# A nanobody against a helical patch of L-threonylcarbamoyladenylate synthase

The nanobody covered a largely helical surface of L-threonylcarbamoyladenylate synthase from Desulfomicrobiaceae. Two helices supplied a nonpolar centre rich in valine and alanine, bordered by loops and charged side chains. All structures and binding effects described here were inferred by computation, not observed in experiments.

Target sequence: MQWDSVDQAVAWLRRGGCVVYPTETLYALGCLATEVHACAMVTRRNSRPEGKPFPLIVSGWEMVQEFFLLPEAARALAHAFWPGPLTMVLACRQALAPETMDAQGRAAVRMTPHPVAAALCLGCGGPLVATSANVSGEPAPARPEEVDRAVLGEDIPLVSARPWPTGGKPSTIVVVEHGAIRVLREGAVPRAQLAVWGDVV

Starting nanobody: QVQLVESGGGLVQPGGSLRLSCAASGSISTFFRVGWYRQAPGEQRESVASMYYLGVTEYADSVKGRFTISRDNAKNTVALQMNSLKPEDTAVYYCHAQKPRYGTSSDYWGQGTQVTVSS

Predicted starting complex, target first:
Amino acid sequence: MQWDSVDQAVAWLRRGGCVVYPTETLYALGCLATEVHACAMVTRRNSRPEGKPFPLIVSGWEMVQEFFLLPEAARALAHAFWPGPLTMVLACRQALAPETMDAQGRAAVRMTPHPVAAALCLGCGGPLVATSANVSGEPAPARPEEVDRAVLGEDIPLVSARPWPTGGKPSTIVVVEHGAIRVLREGAVPRAQLAVWGDVV
Amino acid sequence: QVQLVESGGGLVQPGGSLRLSCAASGSISTFFRVGWYRQAPGEQRESVASMYYLGVTEYADSVKGRFTISRDNAKNTVALQMNSLKPEDTAVYYCHAQKPRYGTSSDYWGQGTQVTVSS
């Protein structure tokens, strides 16, 4: 199934559906982060790394404030890189599906600059899961034809609306703690760019 | 609460052009969707053109390539440039804006402006 209507995809997501959709870097497989059954479906199609929460996107600052705690120590970094492909580990204000939180109840969150992803997120009114839309061990897709049928199956639509992802590296994942920026995954934002904003470990 | 006021409708010959404008009483930059619907006599209201939160556009097949939606966030306006107009485009055109669905299903509509394409 391919859909190019944002309204159709939002309606599906709000009913607890999963979609493959474009982001600024790569295609993501996702659902509303509050939908427990949908998050379990994502796990079945694209296993999460052990002990790591599925990354999330938000549409803007209002959603960041509603769902997450942005500590003062992390504020300058977030304003420097958001919207953008920097994912930050933040405490949650609300309960989310277990697959989206780590053992300390924190989520890996970014404010996406991608217009389709942001519209889906805003229309749903909550954070969306944004894990890579690939079979484990295979390259993450940047074009709709690269999305494996094993990920889509018969029941997960592909949102083929443009613009498509630019490709390249996934988001960089960090946590700000103990006065430093700890890099959990170096991706689209290099360590050198982060070093401008504080000690990188 | 946002109010929407349309302007620019009128009578035009086939092949002509019109530009519709919709003025919003407040910021619509964070709205999920803004756009235009139309309703011809005896028909259901149909979507003509939509612009989503960060500028993704969608058009009805019947107007694609002839109509262009645009937005001016500084003026809080949404425009519809309508070229190569056909008698089948005759309808009342409504400005529409939709807030995020979180919390409420809030749709805002203008009063409508008549477009008549006739020789």

Residues are numbered sequentially along each chain, without an antibody scheme. Initially, the binder's CDR1 and CDR2 loops lay across target Val6, Asp7 and Val10 on one helix and the stretch from Pro115 to Gly123 on the other, while CDR3 reached as far as target Gly125. Each trial mutated the working design, meaning the best nanobody up to that point.

## Trial 1: Phe32 to Leu

Binder Phe32, in CDR1, rested against target Val6, Val10 and Gly123. Changing it to leucine made predicted affinity much lower. No reliable binding pose emerged, suggesting that a smaller, branched side chain could not span the two helices as the flat ring had.

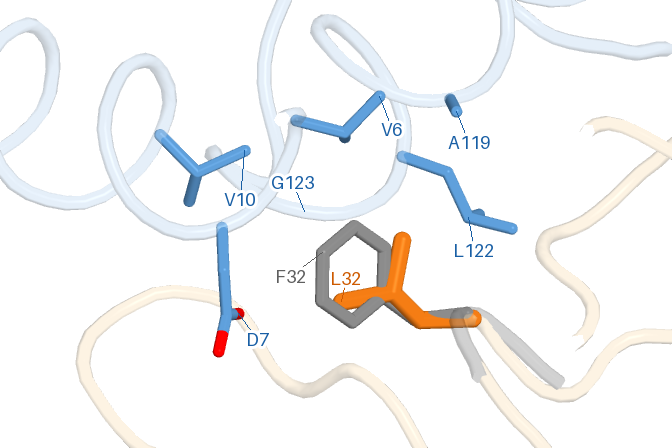
Phe32 to Leu near target Val6, Val10 and Gly123, with the old side chain gray, the new one orange and target residues blue. Throughout, dashed lines are the polar contacts of just the one model drawn; a bond that most other predictions lack is treated as absent in the text.

## Trial 2: Thr30 to Gln and Tyr102 to Ile

Glutamine replaced binder Thr30, which grazed target Leu122 from CDR1, and isoleucine replaced Tyr102, which lay on target Gly125 from CDR3. The pair was predicted to be strongly deleterious. The nanobody could not be placed with confidence, and the sparse original contacts did not reveal which mutation was responsible.

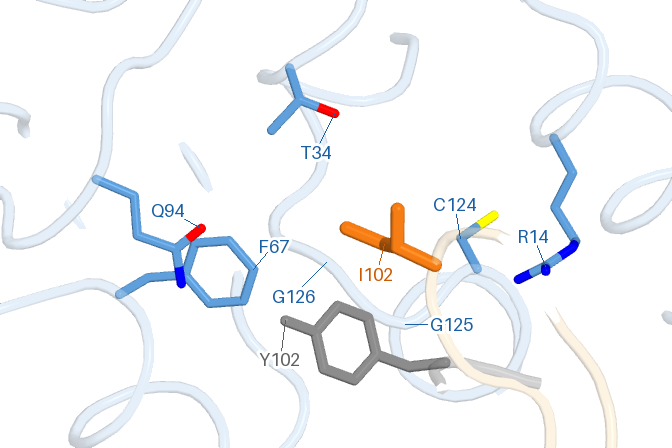
Tyr102 to Ile beside target Phe67 and Gly125.

## Trial 3: Leu54 to Gly and Tyr102 to Arg

Binder Leu54, a CDR2 residue touching target Pro115 and Ala118, became glycine, while Tyr102, against target Gly125, became arginine. Predicted affinity was far lower, and the binding orientation was uncertain. Glycine may have removed useful packing and loosened the loop, although the new charge could also have contributed.

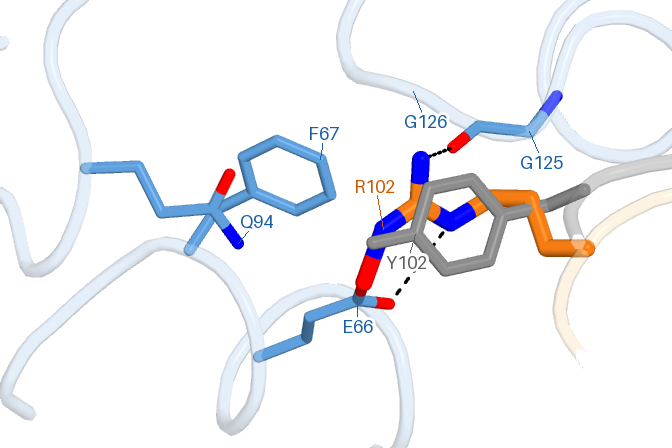
Tyr102 to Arg with target Glu66, Phe67 and Gly125.

## Trial 4: Tyr52 to Arg

In CDR2, binder Tyr52 leaned on target Val6 and Asp7. Arginine here was predicted to be highly deleterious and gave no dependable complex. Despite the nearby aspartate, a flexible, charged side chain was probably a poor substitute for a ring lying against valine.

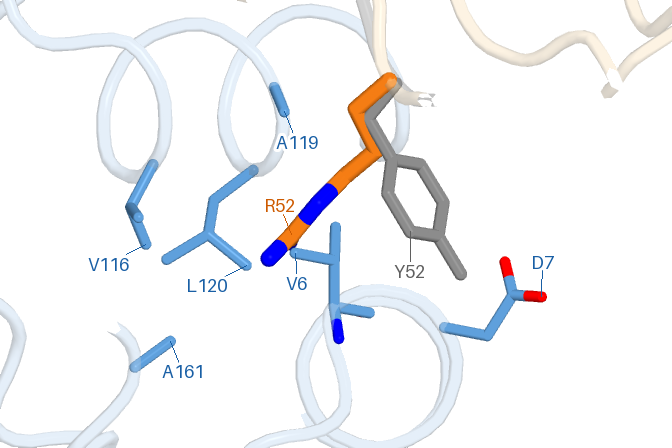
Tyr52 to Arg, overlaid on the earlier pose, near target Val6, Asp7 and Ala119.

## Trial 5: Leu54 to Ala

Binder Leu54 was shortened to alanine where it met target Pro115 and Ala118. This alone left predicted affinity much lower, with the pose unresolved. A methyl group presumably could not reach the nonpolar surface that leucine had covered, which also fitted the glycine result.

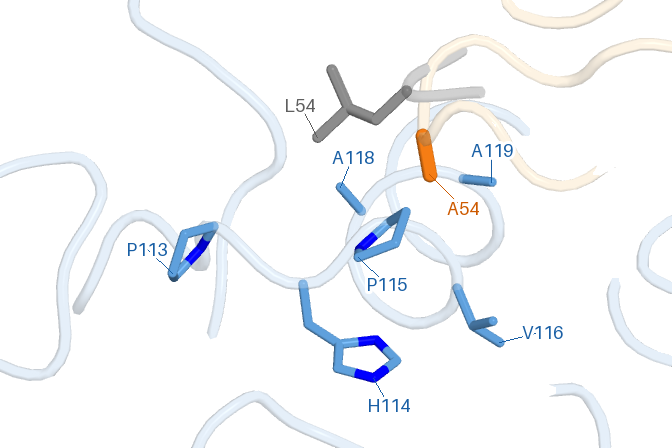
Leu54 to Ala, superimposed on the earlier pose, beside target Pro115 and Ala118.

## Trial 6: Tyr52 to Trp

Tryptophan took the place of binder Tyr52, the ring against target Val6 and Asp7. The mutation was predicted to be severely deleterious. With no convincing pose the cause remained uncertain, but aromatic character seemed insufficient, and the larger indole may not have fitted.

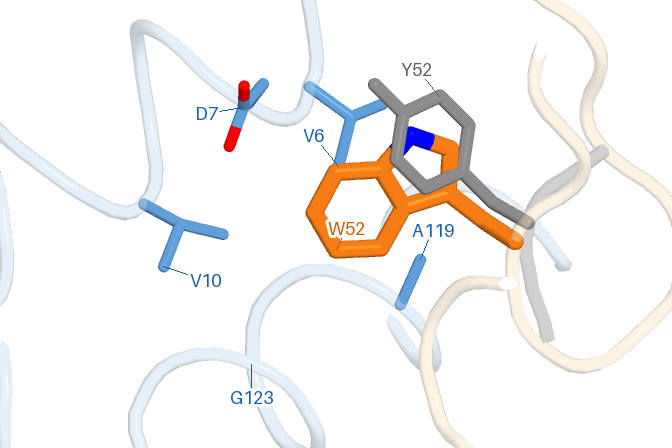
Tyr52 to Trp among target Val6, Asp7 and Ala119.

## Trial 7: Tyr53 to Val

Binder Tyr53, in CDR2, hydrogen-bonded to the backbone of target Ser59 and packed against that residue, Ala118, Ala119 and Leu122. With valine there, predicted affinity was far lower. The complex was poorly defined, plausibly because valine had neither the reach nor the hydroxyl to link the target's helix and neighbouring loop.

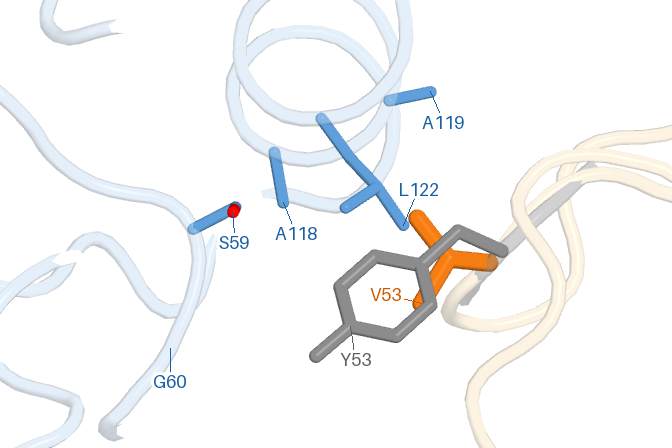
Tyr53 to Val with target Ser59, Ala118, Ala119 and Leu122.

## Trial 8: Arg101 to Met

From CDR3, binder Arg101 formed a salt bridge with target Asp7 and touched Val10. Its mutation to methionine was predicted to be neutral and was not retained. Methionine only brushed target Arg14, so the bridge appeared dispensable, perhaps because binder Arg33 already paired with the same aspartate.

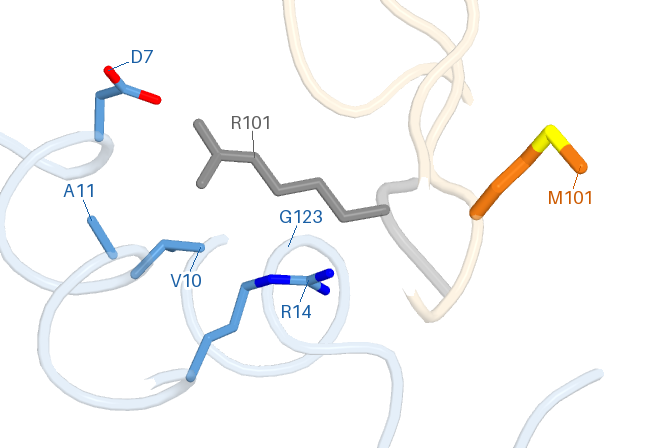
Arg101 to Met near target Asp7, Val10 and Arg14.

## Trial 9: Phe31 to Leu and Phe32 to Tyr

Binder Phe31, in marginal contact with target Leu122, became leucine, and Phe32, against target Val6, Val10 and Gly123, became tyrosine. Predicted affinity was higher, and both mutations entered the working design.

Binder Leu31 remained peripheral, whereas Tyr32 hydrogen-bonded to target Asp7 and packed against Val10, Leu122 and Gly123. Keeping a ring over the nonpolar patch while offering a hydroxyl to the aspartate was a plausible source of the gain, though neither mutation was tested alone.

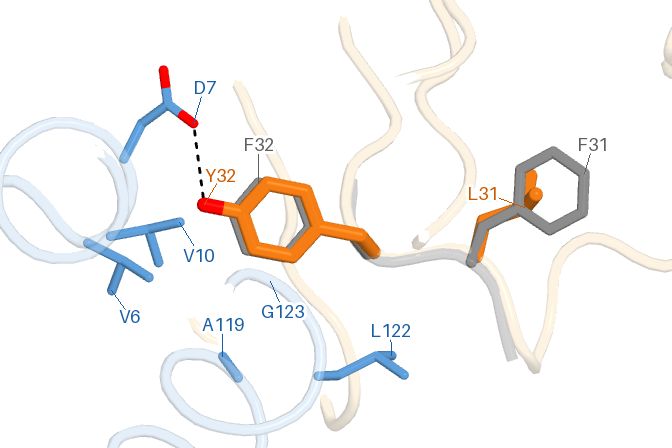
Phe31 to Leu and Phe32 to Tyr with target Asp7, Val10, Leu122 and Gly123.

## Trial 10: Tyr32 to Asn and Tyr52 to Arg

Binder Tyr32 and Tyr52 both now hydrogen-bonded to target Asp7, the latter to its backbone. Exchanging them for asparagine and arginine, respectively, was predicted to be strongly deleterious, and no credible pose remained. Losing both rings probably stripped away central packing, but arginine had been damaging alone, so little could be concluded about asparagine.

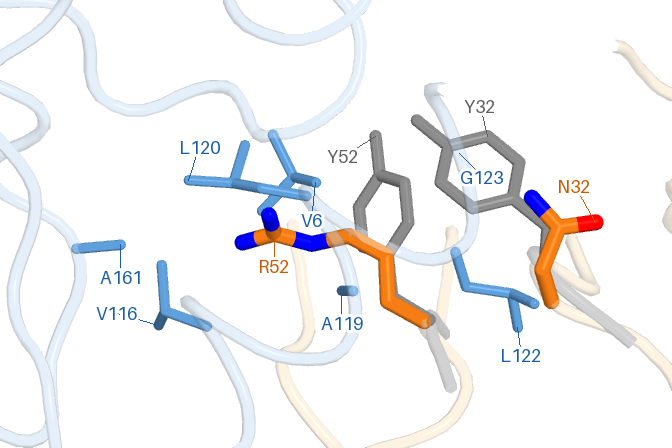
Tyr32 to Asn and Tyr52 to Arg, overlaid on the earlier pose, near target Val6, Ala119 and Leu122.

## Trial 11: Val56 to Trp and Ser105 to Thr

Binder Val56, set against target Pro115 and Val116 in CDR2's part of the interface, became tryptophan. In CDR3, Ser105, which skimmed target Arg14, became threonine. Predicted affinity was much lower, and the nanobody's placement was unreliable. Crowding by tryptophan seemed likely, although an effect of threonine could not be excluded.

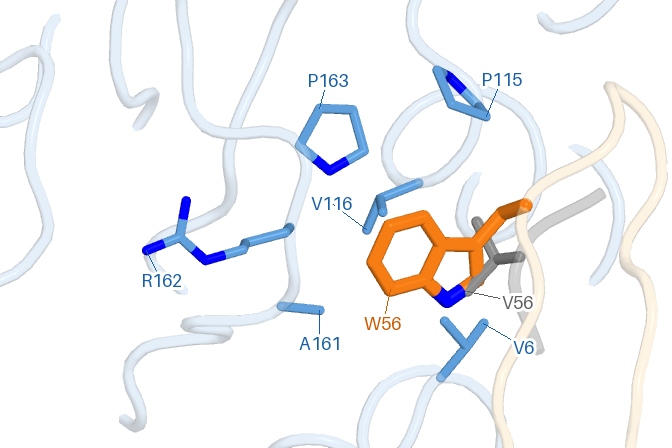
Val56 to Trp beside target Pro115, Val116 and Arg162.

## Trial 12: Val56 to Leu

Leucine lengthened binder Val56 at its contact with target Pro115 and Val116. The change was predicted to be deleterious. Leucine kept only the Val116 contact, and binder Tyr102 lost its packing against target Gly125. Even modest extra bulk may have nudged the nanobody out of its close fit.

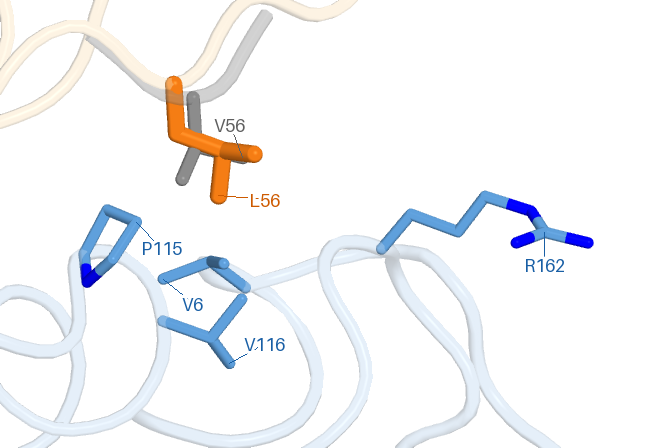
Val56 to Leu with target Pro115 and Val116.

## Trial 13: Tyr102 to Asn and Ser106 to Thr

Binder Tyr102, then lying against target Phe67 and Gly125, became asparagine, and Ser106, a CDR3 residue without a persistent target contact, became threonine. Together they were predicted to be beneficial, and both were carried forward.

Neither new side chain engaged the target consistently, although binder Tyr53 gained packing against target Ala119. The local contacts did not explain the improvement, which may have reflected a change in how CDR3 settled.

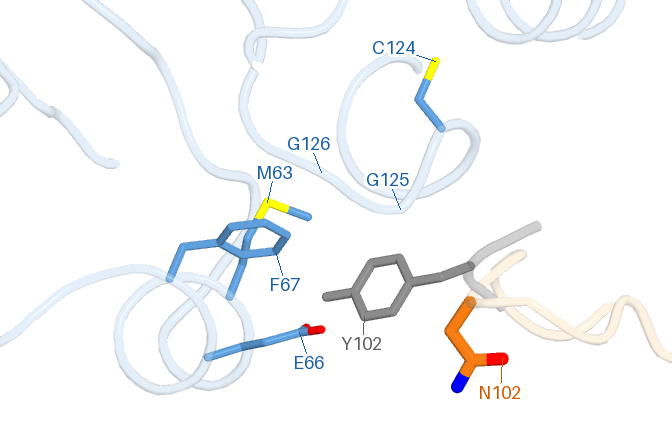
Tyr102 to Asn near target Glu66, Phe67 and Gly125.

## Trial 14: Tyr52 to Ser

Binder Tyr52, which packed against target Val6 and Asp7 and bonded to the latter's backbone, was reduced to serine. Predicted affinity was far lower.

Serine made no lasting contact, and the nanobody shifted. Binder Tyr53 let go of target Ser59, binder Leu54 traded target Ala118 for Val6 and Ala119, and binder Lys99 formed a salt bridge with target Glu62. The ring at position 52 therefore seemed to hold its CDR2 neighbours in register.

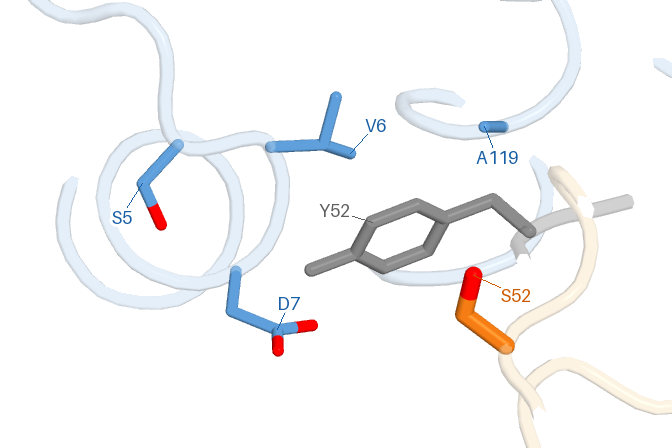
Tyr52 to Ser with target Ser5, Val6, Asp7 and Ala119.

## Trial 15: Tyr32 to Ile and Glu58 to Met

Isoleucine replaced binder Tyr32, the partner of target Asp7, Val10, Leu122 and Gly123. Methionine replaced Glu58 in CDR2, which touched target Ser5 and hydrogen-bonded to the Val6 backbone. The combination was predicted to be highly deleterious and yielded no trustworthy pose. Neither nonpolar replacement was suited to keeping the original hydrogen bond, so either could have contributed.

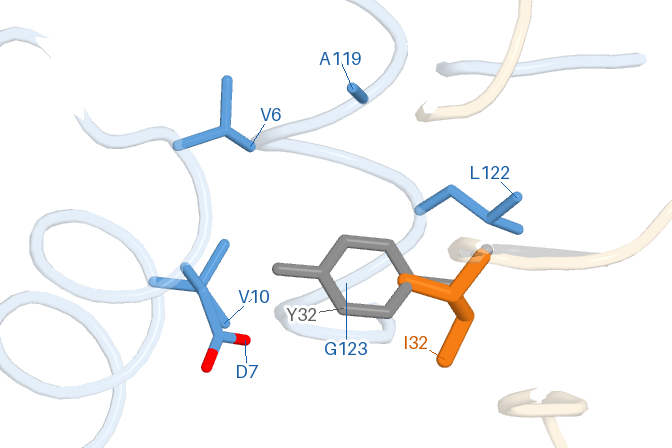
Tyr32 to Ile, placed on the earlier pose, near target Asp7, Val10 and Gly123.

## Trial 16: Tyr32 to Lys and Pro100 to Leu

Binder Tyr32, bonded to target Asp7, became lysine, while Pro100, resting on target Leu122 from CDR3, became leucine. The variant had much lower predicted affinity and no well-defined orientation. Lysine could in principle pair with aspartate, but probably could not reproduce the ring's packing. Leucine's share of the loss was unknown.

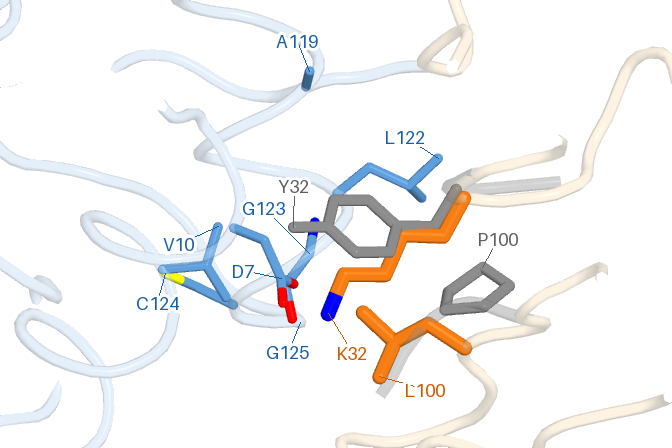
Tyr32 to Lys and Pro100 to Leu, overlaid on the earlier pose, with target Asp7, Leu122 and Gly123.

## Trial 17: Pro100 to Val

Binder Pro100, against target Leu122, was changed to valine. Predicted affinity was higher, and this became the working design.

Val100 packed against target Gly123, and binder Arg101 gained a salt bridge with target Glu62, while binder Tyr53 lost its contact with target Ala119. Glycine leaves room for a compact nonpolar group to approach the helix backbone, and removing proline's constraint may also have let CDR3 reach the glutamate.

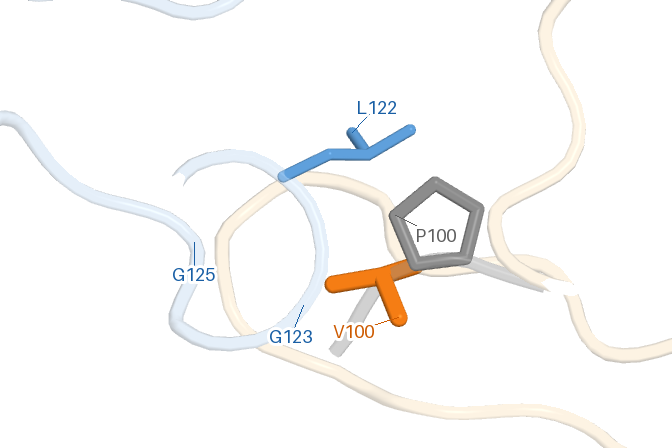
Pro100 to Val beside target Leu122, Gly123 and Gly125.

## Trial 18: Tyr52 to Phe and Tyr53 to Phe

Binder Tyr52 and Tyr53, hydrogen-bonded to the backbones of target Asp7 and Ser59 respectively, both became phenylalanine. Removing the two hydroxyls was predicted to be deleterious.

Much of the packing survived: binder Phe52 met target Val6 and Asp7, and Phe53 met target Ser59, Ala118, Ala119 and Leu122. Binder Tyr32 also picked up target Val6. Both backbone hydrogen bonds were gone, however, suggesting that at least one mattered.

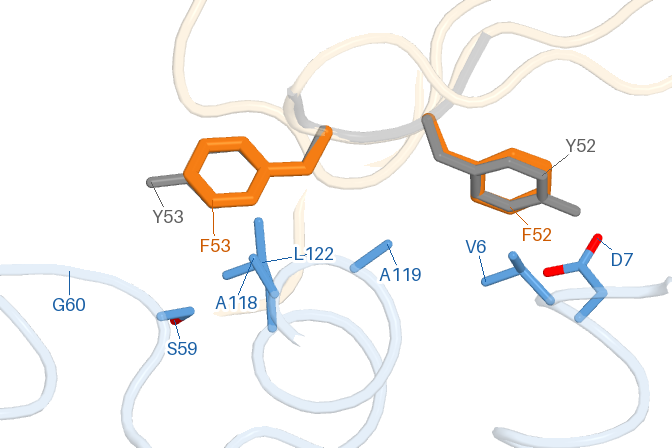
Tyr52 to Phe and Tyr53 to Phe with target Val6, Asp7, Ser59 and Leu122.

## The final design

The best design overall came from trial 17 and carried Phe31 to Leu, Phe32 to Tyr, Pro100 to Val, Tyr102 to Asn and Ser106 to Thr. Its predicted affinity was much higher than that of the starting nanobody, and its interface was modelled with confidence.

Final nanobody: QVQLVESGGGLVQPGGSLRLSCAASGSISTLYRVGWYRQAPGEQRESVASMYYLGVTEYADSVKGRFTISRDNAKNTVALQMNSLKPEDTAVYYCHAQKVRNGTSTDYWGQGTQVTVSS

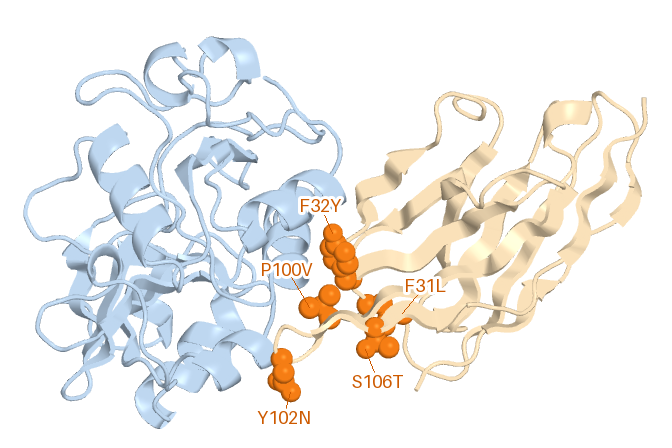
The whole final complex, with the target pale blue, the binder pale orange and side chains that differ from the start as orange spheres.

## What this target wants from a binder

The predictions favored tyrosines at binder positions 32, 52 and 53, with rings covering the nonpolar helical surface and hydroxyls reaching target Asp7 and Ser59. Beside them, they favored closely sized aliphatic residues: leucine at 54 and valine at 56 around target Pro115, and valine at 100 against target Gly123.

Polar contacts completed the modelled interface. Binder Arg33 and Arg101 paired with target Asp7 and Glu62, binder Glu58 bonded to the target's Val6 backbone, and the backbone of binder Gly103 bonded to target Arg14. None of these final contacts was tested in isolation. Binder position 102 needed no aromatic contact.

The predictions argued against replacing the central rings with non-aromatic side chains, enlarging position 52 to tryptophan, removing both CDR2 tyrosine hydroxyls, shortening position 54 or adding bulk at 56.